Engineer: The target is an HTH hxlR-type domain-containing protein from Bradyrhizobium, possibly just one domain of it. The site is a mostly helical surface that mixes hydrophobic and charged side chains, and the binder is an antibody Fv.

Target sequence: MKPVCLEPRSAAVLARMVAADRPVSAMEIGRDSGLYPNGTSQTWAELGLSLAGPLLEHRLAFKAGRRPIQFDITERGRIAIALFRIIATRQFETAQRKEVVSS

Starting heavy and light chains: VH: DVQLQESGPGLVKPSQSLSLTCTVTGYSITSESHWNWIRQFPGNELEWMGYINGNGYTNYNPSLKSRISITRDTSKNQFFLQLNPVTTEDTATYYCARMHGINPGKTYWGQGTLVTVSA VL: DIKMTQSPSLMSASPGEKVTMTCSASSSVSMVYWYQQKPRSSPKPWIYLASFLFSGVPARFSGSGSGTSYSLTISSMEAEDAATYYCQQYYNRRATFGAGTKLEIK

Structure prediction before any mutation:
Amino acid sequence: MKPVCLEPRSAAVLARMVAADRPVSAMEIGRDSGLYPNGTSQTWAELGLSLAGPLLEHRLAFKAGRRPIQFDITERGRIAIALFRIIATRQFETAQRKEVVSS
Amino acid sequence: DVQLQESGPGLVKPSQSLSLTCTVTGYSITSESHWNWIRQFPGNELEWMGYINGNGYTNYNPSLKSRISITRDTSKNQFFLQLNPVTTEDTATYYCARMHGINPGKTYWGQGTLVTVSA
Amino acid sequence: DIKMTQSPSLMSASPGEKVTMTCSASSSVSMVYWYQQKPRSSPKPWIYLASFLFSGVPARFSGSGSGTSYSLTISSMEAEDAATYYCQQYYNRRATFGAGTKLEIK
């Protein structure tokens, strides 16, 4: 399986889906993004649909078959966010070591 | 460092309730992660029982769903197992564990506590 | 429910031998962990995401696999590696463990 290049905004949505540990609505995705703090339920739902699009396209999330429509993380999405976090942690630790090493 | 410690009675009578406490230090149980109960039977078989997450949401092994409750006290940074009613088949070593959070490399188990269910 | 079948249930190896044990899932799983357990101790996290070693695990250990087939390999057996090894899957917010492979030193 080839790794998906995960954009930070998509990683943030996946991380929140892991933390919620249940299907989430478009309104919740938009509201919890923090990108539109003065929004309404409708504007948050619209933002959430926009944020969910790339996740659906890359099969990192799917539409849960419920009313209202909700989104849930796929197993591919769980692996993607886990790898994103592991790689980011290792890159940070490597950069810190390189800055300390100069004599 | 994260540490988990199980506590509770080591002997429970059949038909009564088993109650255990996991005390967590070094990390908040309200942060992102799953706070799990696992048990190991005398034949060494491991069974995942369920978890409570940082938001208080629970998920249980379907085989235990009618008997299990996992709760928490965030002010004491503790989470709890209740299993009711119990039979002698519930005799096991019970572990609490932090596992299956967003960072899978941050997994920690307690030392375990033996619970014997006997008349 | 997804069943995890470990094979063999019991094996022995001499010091220096390469050791491989397997874990098979009844359907595709996303996350596989391995634990090492010695008598009177809790299971110790050993491998996560099928192939990443936990901190402190010797480099002679490796893990591989995907989908339904996973393995743990010791490139050169050491006496301290004698233990029972459990695989554990995580899928759809639920977990199951294999029955374990007991590894003894010859």

Analyst: Every structure here is computed, and every outcome is inferred from those models without any measurement. Numbering runs sequentially along each chain. Antibody residues are marked heavy or light, and all others belong to the target.

Engineer: The first variant is light Y48→W/Y90→K. Light Y48, in the framework, rests against the target's I86, while light Y90 only grazes E75 and R78. What happens?

Analyst: Predicted binding is weaker, and the complex can't be modelled reliably. Tryptophan may crowd I86, or lysine may be unwelcome near R78, but the two effects can't be separated.

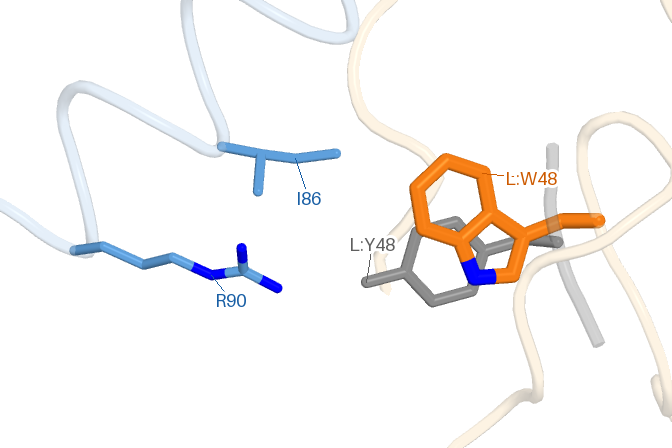
Light Y48→W beside target I86 and R90, with the old side chain gray, the new one orange and target residues blue. Here and below, any dashes link polar atoms that lie close in one sampled model; only those that persist from model to model count as bonds in the text.

Engineer: Back on the starting design, light S30 lies against E75 and I79, and light Y91 against E75. What about light S30→T/Y91→D?

Analyst: Predicted affinity falls, with no dependable pose to inspect. One plausible cause is the aspartate, which brings a negative charge to a position facing the acidic E75.

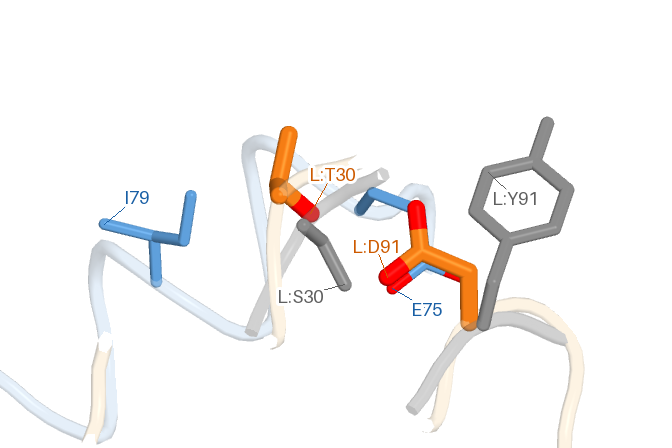
Light S30→T/Y91→D with target E75 and I79.

Engineer: Next is heavy N103→L/light R93→N. Heavy N103 just brushes I86. Light R93 forms salt bridges with D21 and D72 and a hydrogen bond to the D21 backbone, though it sits near the positive R78.

Analyst: Predicted binding is much weaker, and the antibody's placement becomes uncertain. Asparagine is too short and lacks the charge to bridge two aspartates, which probably matters, although the leucine may contribute.

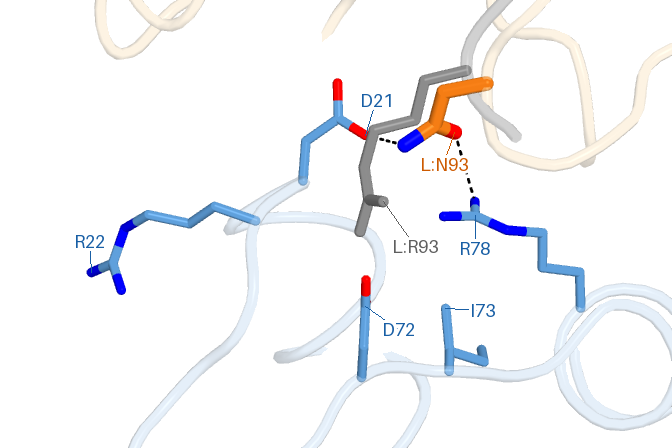
Light R93→N among target D21, R22, D72 and R78.

Engineer: Heavy I102, in CDR-H3, nestles among A15, I81 and R85, and light Y91 meets E75. How does heavy I102→F/light Y91→L fare?

Analyst: The pair is predicted to diminish binding sharply. No trustworthy pose emerges, so it is only an inference that the space between those helices is too tight for a phenyl ring.

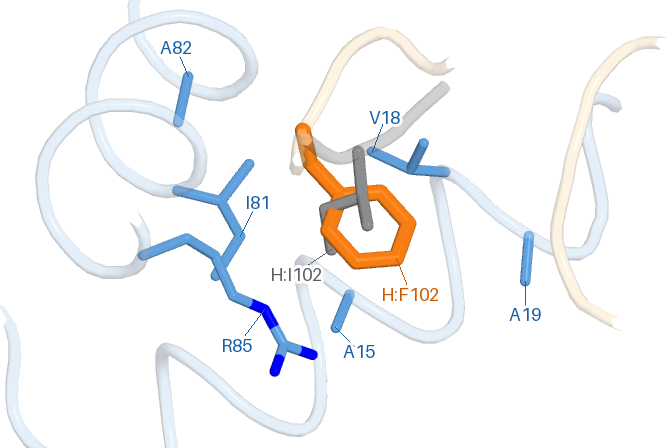
Heavy I102→F with target A15, V18, I81 and R85.

Engineer: In CDR-H1, heavy E32 touches A19 and heavy H34 hydrogen-bonds to D21. What does heavy E32→V/H34→S do?

Analyst: Predicted affinity is essentially unchanged, and the starting design stays the baseline. Valine still covers A19, serine makes no lasting contact, and light S30 stops leaning on E75. The histidine's hydrogen bond seems dispensable in this combination.

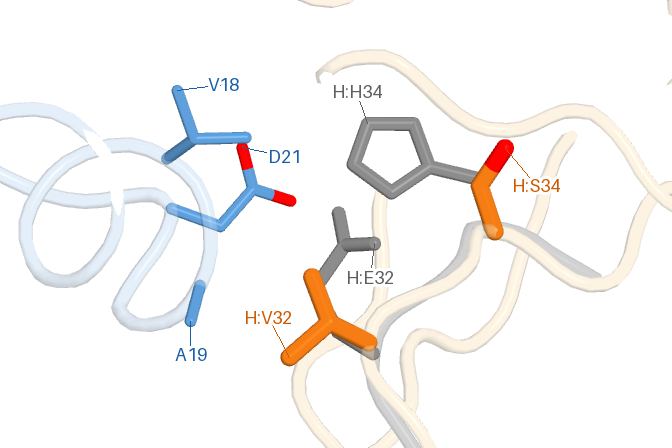
Heavy E32→V/H34→S near target V18, A19 and D21.

Engineer: Consider heavy Y51→F/I102→L with light M31→S/Y48→W. Heavy Y51 hydrogen-bonds to D21, heavy I102 meets A15, I81 and R85, light M31 lies along R78, and light Y48 touches I86.

Analyst: Predicted affinity falls steeply, and the model settles on no clear arrangement. Phenylalanine lacks the hydroxyl that bonds to D21, but any of the four swaps could be responsible.

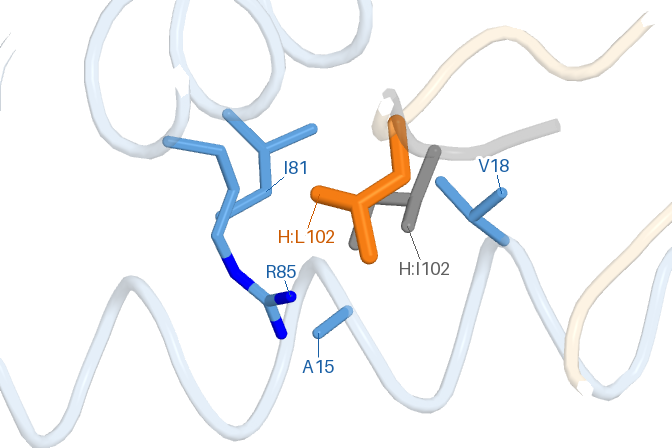
Heavy I102→L, laid onto the earlier design's pose, with target A15, V18, I81 and R85.

Engineer: What about heavy N103→D alone? That asparagine makes only glancing contact with I86.

Analyst: Predicted binding is stronger, and this variant becomes the baseline. The aspartate lies against R85 and forms a salt bridge with it. Since the side chain hardly changes size, the added charge is the likely reason. The gain comes even though heavy N53 loses its hydrogen bond to the A19 backbone and heavy Y57 comes away from D21.

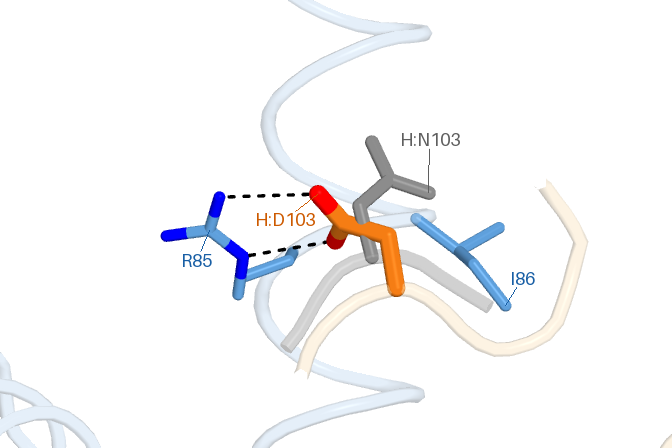
Heavy N103→D beside target R85 and I86.

Engineer: On that baseline comes heavy N59→R/I102→V/K106→E with light F52→N. Heavy N59 and K106 have no stable partners, heavy I102 contacts A15, V18, I81 and R85, and light F52 covers L83.

Analyst: These swaps are predicted to diminish binding. Valine no longer reaches I81, light N52 gives up L83 and only skims R90, and light Y90 loses its contact with R78. The new arginine hardly reaches D21, and the glutamate finds no partner. Reduced hydrophobic packing is a reasonable explanation.

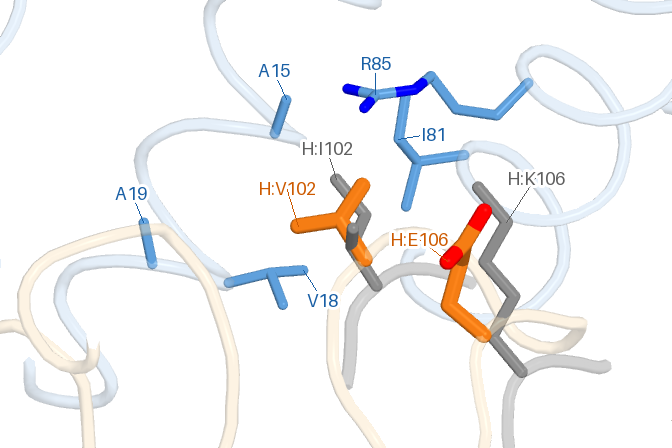
Heavy I102→V/K106→E with target A15, V18, I81 and R85.

Engineer: Heavy N55 hydrogen-bonds to the A19 backbone. Light S30 now bonds to E75 through both backbone and side chain, and touches I79. How does heavy N55→T/light S30→T compare?

Analyst: Predicted affinity falls. Heavy T55 merely grazes A19 and A20, light T30 keeps only I79, and light Y90 slips off R78. Threonine can form hydrogen bonds, but its branching may spoil the geometry at either position.

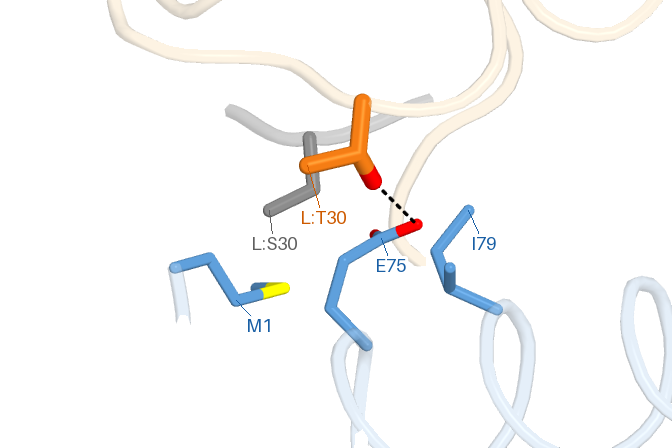
Light S30→T with target M1, E75 and I79.

Engineer: And light S30→A/F52→K, which changes that same serine and the ring against L83?

Analyst: Predicted binding is weaker. Alanine touches E75 without hydrogen bonds, and lysine holds on to nothing. The pose shifts: heavy N53, N55 and Y57 pick up contacts along the target's A20 to R22, while heavy E32 leaves A19 and heavy Y51 leaves D21. These light-chain positions may help orient the whole Fv.

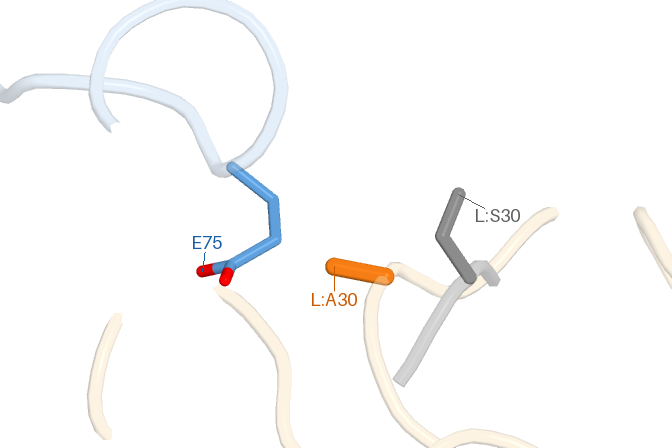
Light S30→A beside target E75, with the old binder laid onto the new pose.

Engineer: Then heavy I102→W/light M31→H. The isoleucine sits among A15, V18, I81 and R85, and the methionine spans R78 and I79.

Analyst: There is a large fall in predicted affinity, and no reliable pose. As with phenylalanine at heavy 102, excess bulk is a suspect, though replacing the flexible methionine could also cost something.

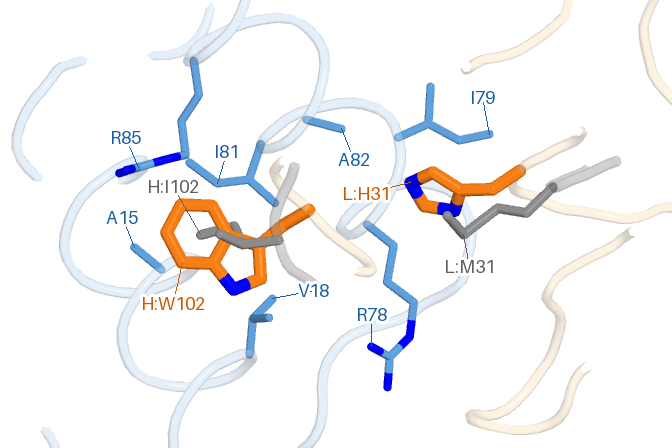
Heavy I102→W/light M31→H with target A15, V18, R78, I79, I81 and R85.

Engineer: What follows from heavy N55→V/D103→L with light F52→Q/Y91→T? In order, the old residues engage the A19 backbone, R85, L83 and E75.

Analyst: Predicted binding is far weaker, with the structure too uncertain to read contacts from. Leucine can't keep the salt bridge and valine has no side-chain donor, but four simultaneous swaps prevent assigning blame.

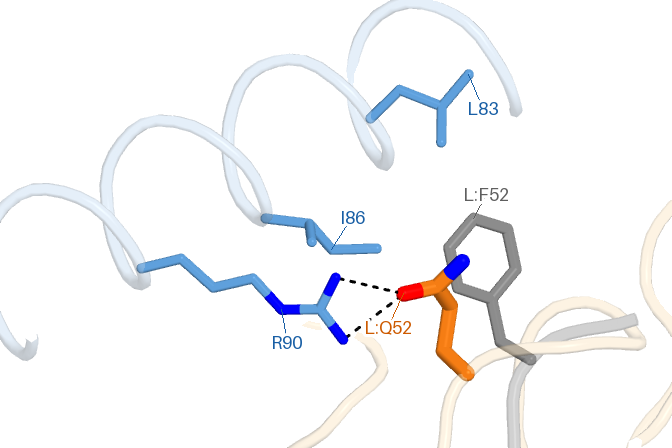
Light F52→Q near target L83, I86 and R90.

Engineer: Heavy H34→S now appears alone. In this baseline the histidine only brushes D21.

Analyst: The swap is predicted to diminish binding. Serine has no consistent contact, heavy E32 loses A19 and light Y90 loses R78, although heavy N59 gains a hydrogen bond to D21. The histidine may support its neighbours in a way that depends on context, since the earlier pair containing this swap is neutral.

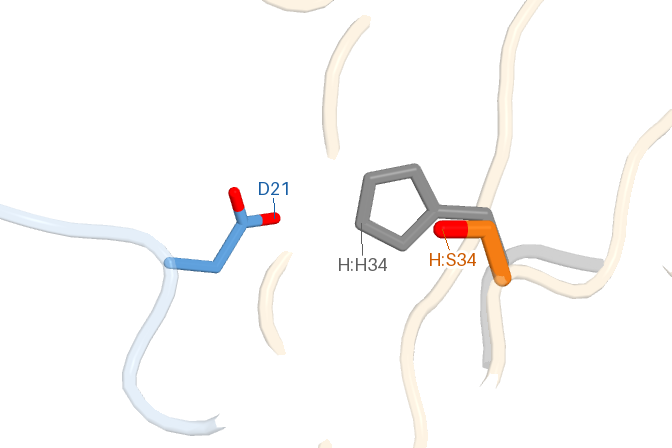
Heavy H34→S beside target D21.

Engineer: Heavy H100 makes no sustained contact with the target. What does heavy H100→N do?

Analyst: Predicted affinity falls. Asparagine makes none either, so the contacts don't explain the result. An effect on the shape of CDR-H3 is possible.

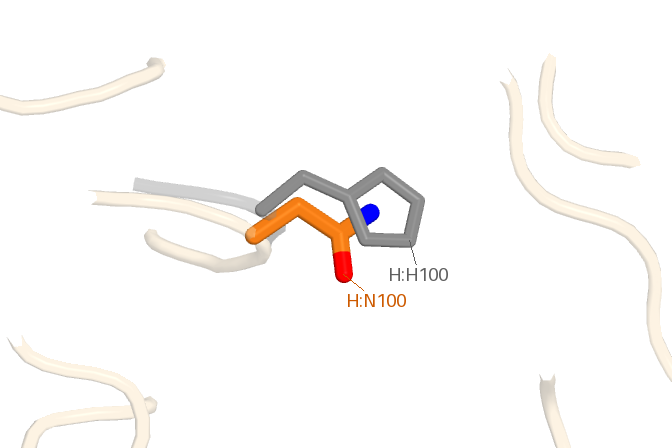
Heavy H100→N, with no target residue close enough to draw.

Engineer: Take heavy I102→V/D103→N. The isoleucine touches A15, V18, I81 and R85, and the aspartate pairs with R85.

Analyst: Predicted binding is much weaker. Valine keeps V18 and R85 but loses A15 and I81, while asparagine only skims I86 and T89. Losing both packing and the salt bridge probably accounts for it, however conservative the swaps look.

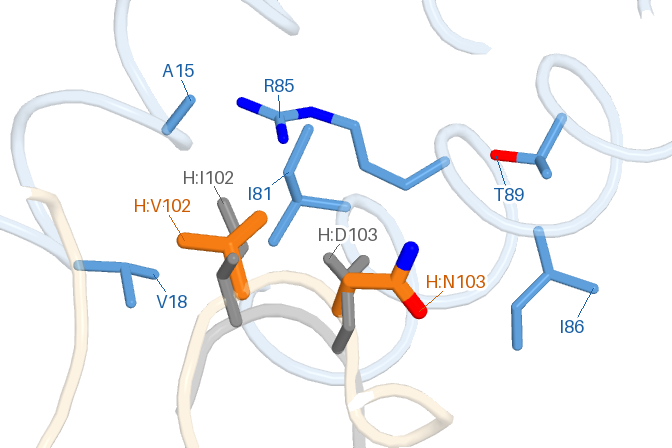
Heavy I102→V/D103→N with target A15, V18, I81, R85, I86 and T89.

Engineer: How about heavy E32→V/G54→S/H100→N/I102→V? The glutamate touches A19, the isoleucine has those same partners, and the glycine and histidine have no regular ones.

Analyst: Predicted affinity falls a long way. Heavy V32 retains A19, heavy S54 grazes it, and heavy N100 stays out of contact. Heavy V102 loses A15, and light Y90 loses R78. The shorter valine may add to the penalty seen with heavy H100→N alone.

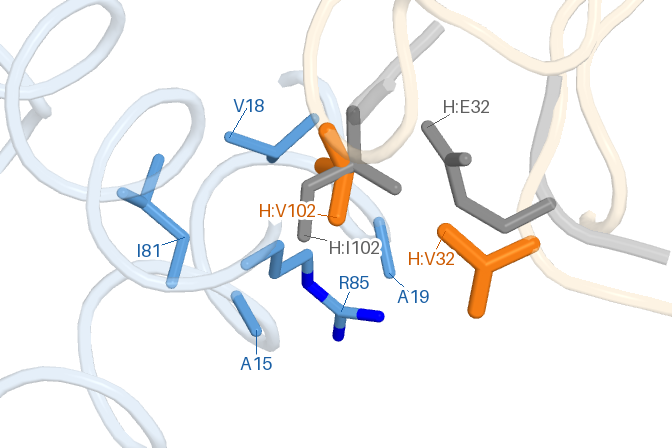
Heavy E32→V/I102→V with target A15, V18, A19, I81 and R85.

Engineer: Heavy Y57 scarcely reaches A20, and heavy P104 rests on A82. What is the result of heavy Y57→R/P104→V?

Analyst: Predicted affinity rises, and both swaps join the baseline. Valine keeps A82, arginine lies against R22 despite their like charges, and heavy N59 gains a hydrogen bond to D21. The new contacts may help, or removing proline may let CDR-H3 settle better. Neither swap is seen alone.

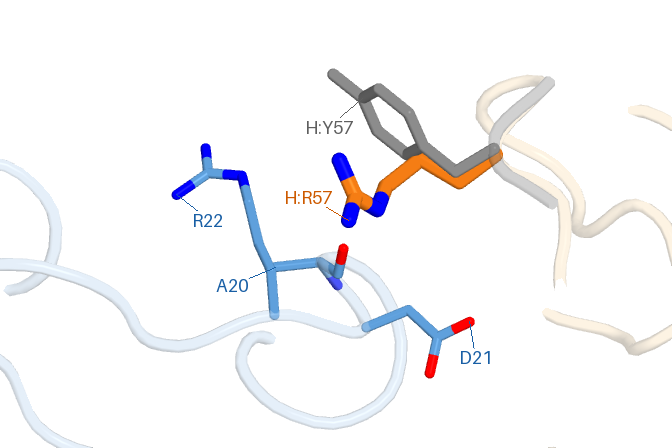
Heavy Y57→R with target A20, D21 and R22.

Engineer: Now heavy G54→S/M99→T/T107→V with light F52→Y. None of those heavy residues holds a target contact, while light F52 here lies against L83, I86 and R90.

Analyst: The set is predicted to boost binding and is carried forward. Tyrosine keeps the same partners, and the new heavy residues still have no steady ones. Packing is gained between heavy D103 and R85, light S30 and E75, and light L49 and L83. That suggests an indirect improvement in fit, which can't be credited to one swap.

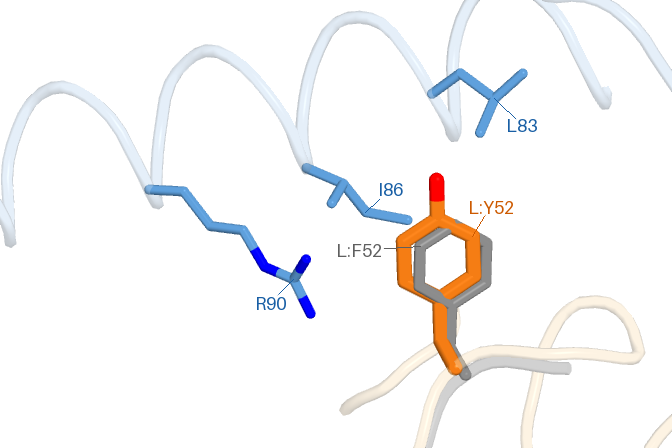
Light F52→Y against target L83, I86 and R90.

Engineer: Which design comes out best overall?

Analyst: The one carrying heavy G54→S/Y57→R/M99→T/N103→D/P104→V/T107→V and light F52→Y. Its predicted binding is far stronger than the starting design's, and its interface is modelled with confidence.

Its sequences: VH: DVQLQESGPGLVKPSQSLSLTCTVTGYSITSESHWNWIRQFPGNELEWMGYINSNGRTNYNPSLKSRISITRDTSKNQFFLQLNPVTTEDTATYYCARTHGIDVGKVYWGQGTLVTVSA VL: DIKMTQSPSLMSASPGEKVTMTCSASSSVSMVYWYQQKPRSSPKPWIYLASYLFSGVPARFSGSGSGTSYSLTISSMEAEDAATYYCQQYYNRRATFGAGTKLEIK

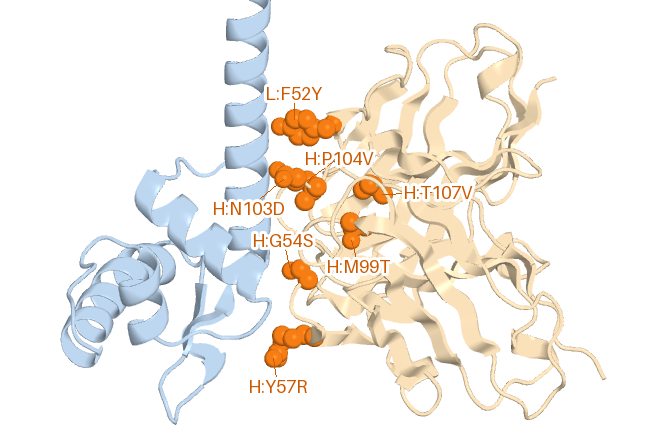
The final complex, with the target pale blue, the binder pale orange and side chains that differ from the start as orange spheres.

Engineer: So what does this target want from a binder?

Analyst: The predictions favor hydrophobic packing on the helices, flanked by matched charges. The clearest evidence supports aspartate at heavy 103, facing R85. Beside it they favor isoleucine at heavy 102, among A15, V18 and I81, and a compact nonpolar residue at heavy 104, on A82. Aromatic rings at light 48 and 52 cover I86 and L83.

Around that patch, the favored design keeps light R93 between D21 and D72, heavy Y51 and N53 hydrogen-bonded to D21, heavy N55 on the A19 backbone, and light S30 and Y91 at E75.

The predictions argue against resizing heavy 102, removing the charge at heavy 103 or light 93, replacing the ring at light 52 with a nonaromatic polar side chain, or placing an acid beside E75. Most of those warnings come from combined swaps and remain tentative. Single swaps also favor keeping heavy H34 and H100, even though they make little direct contact with the target.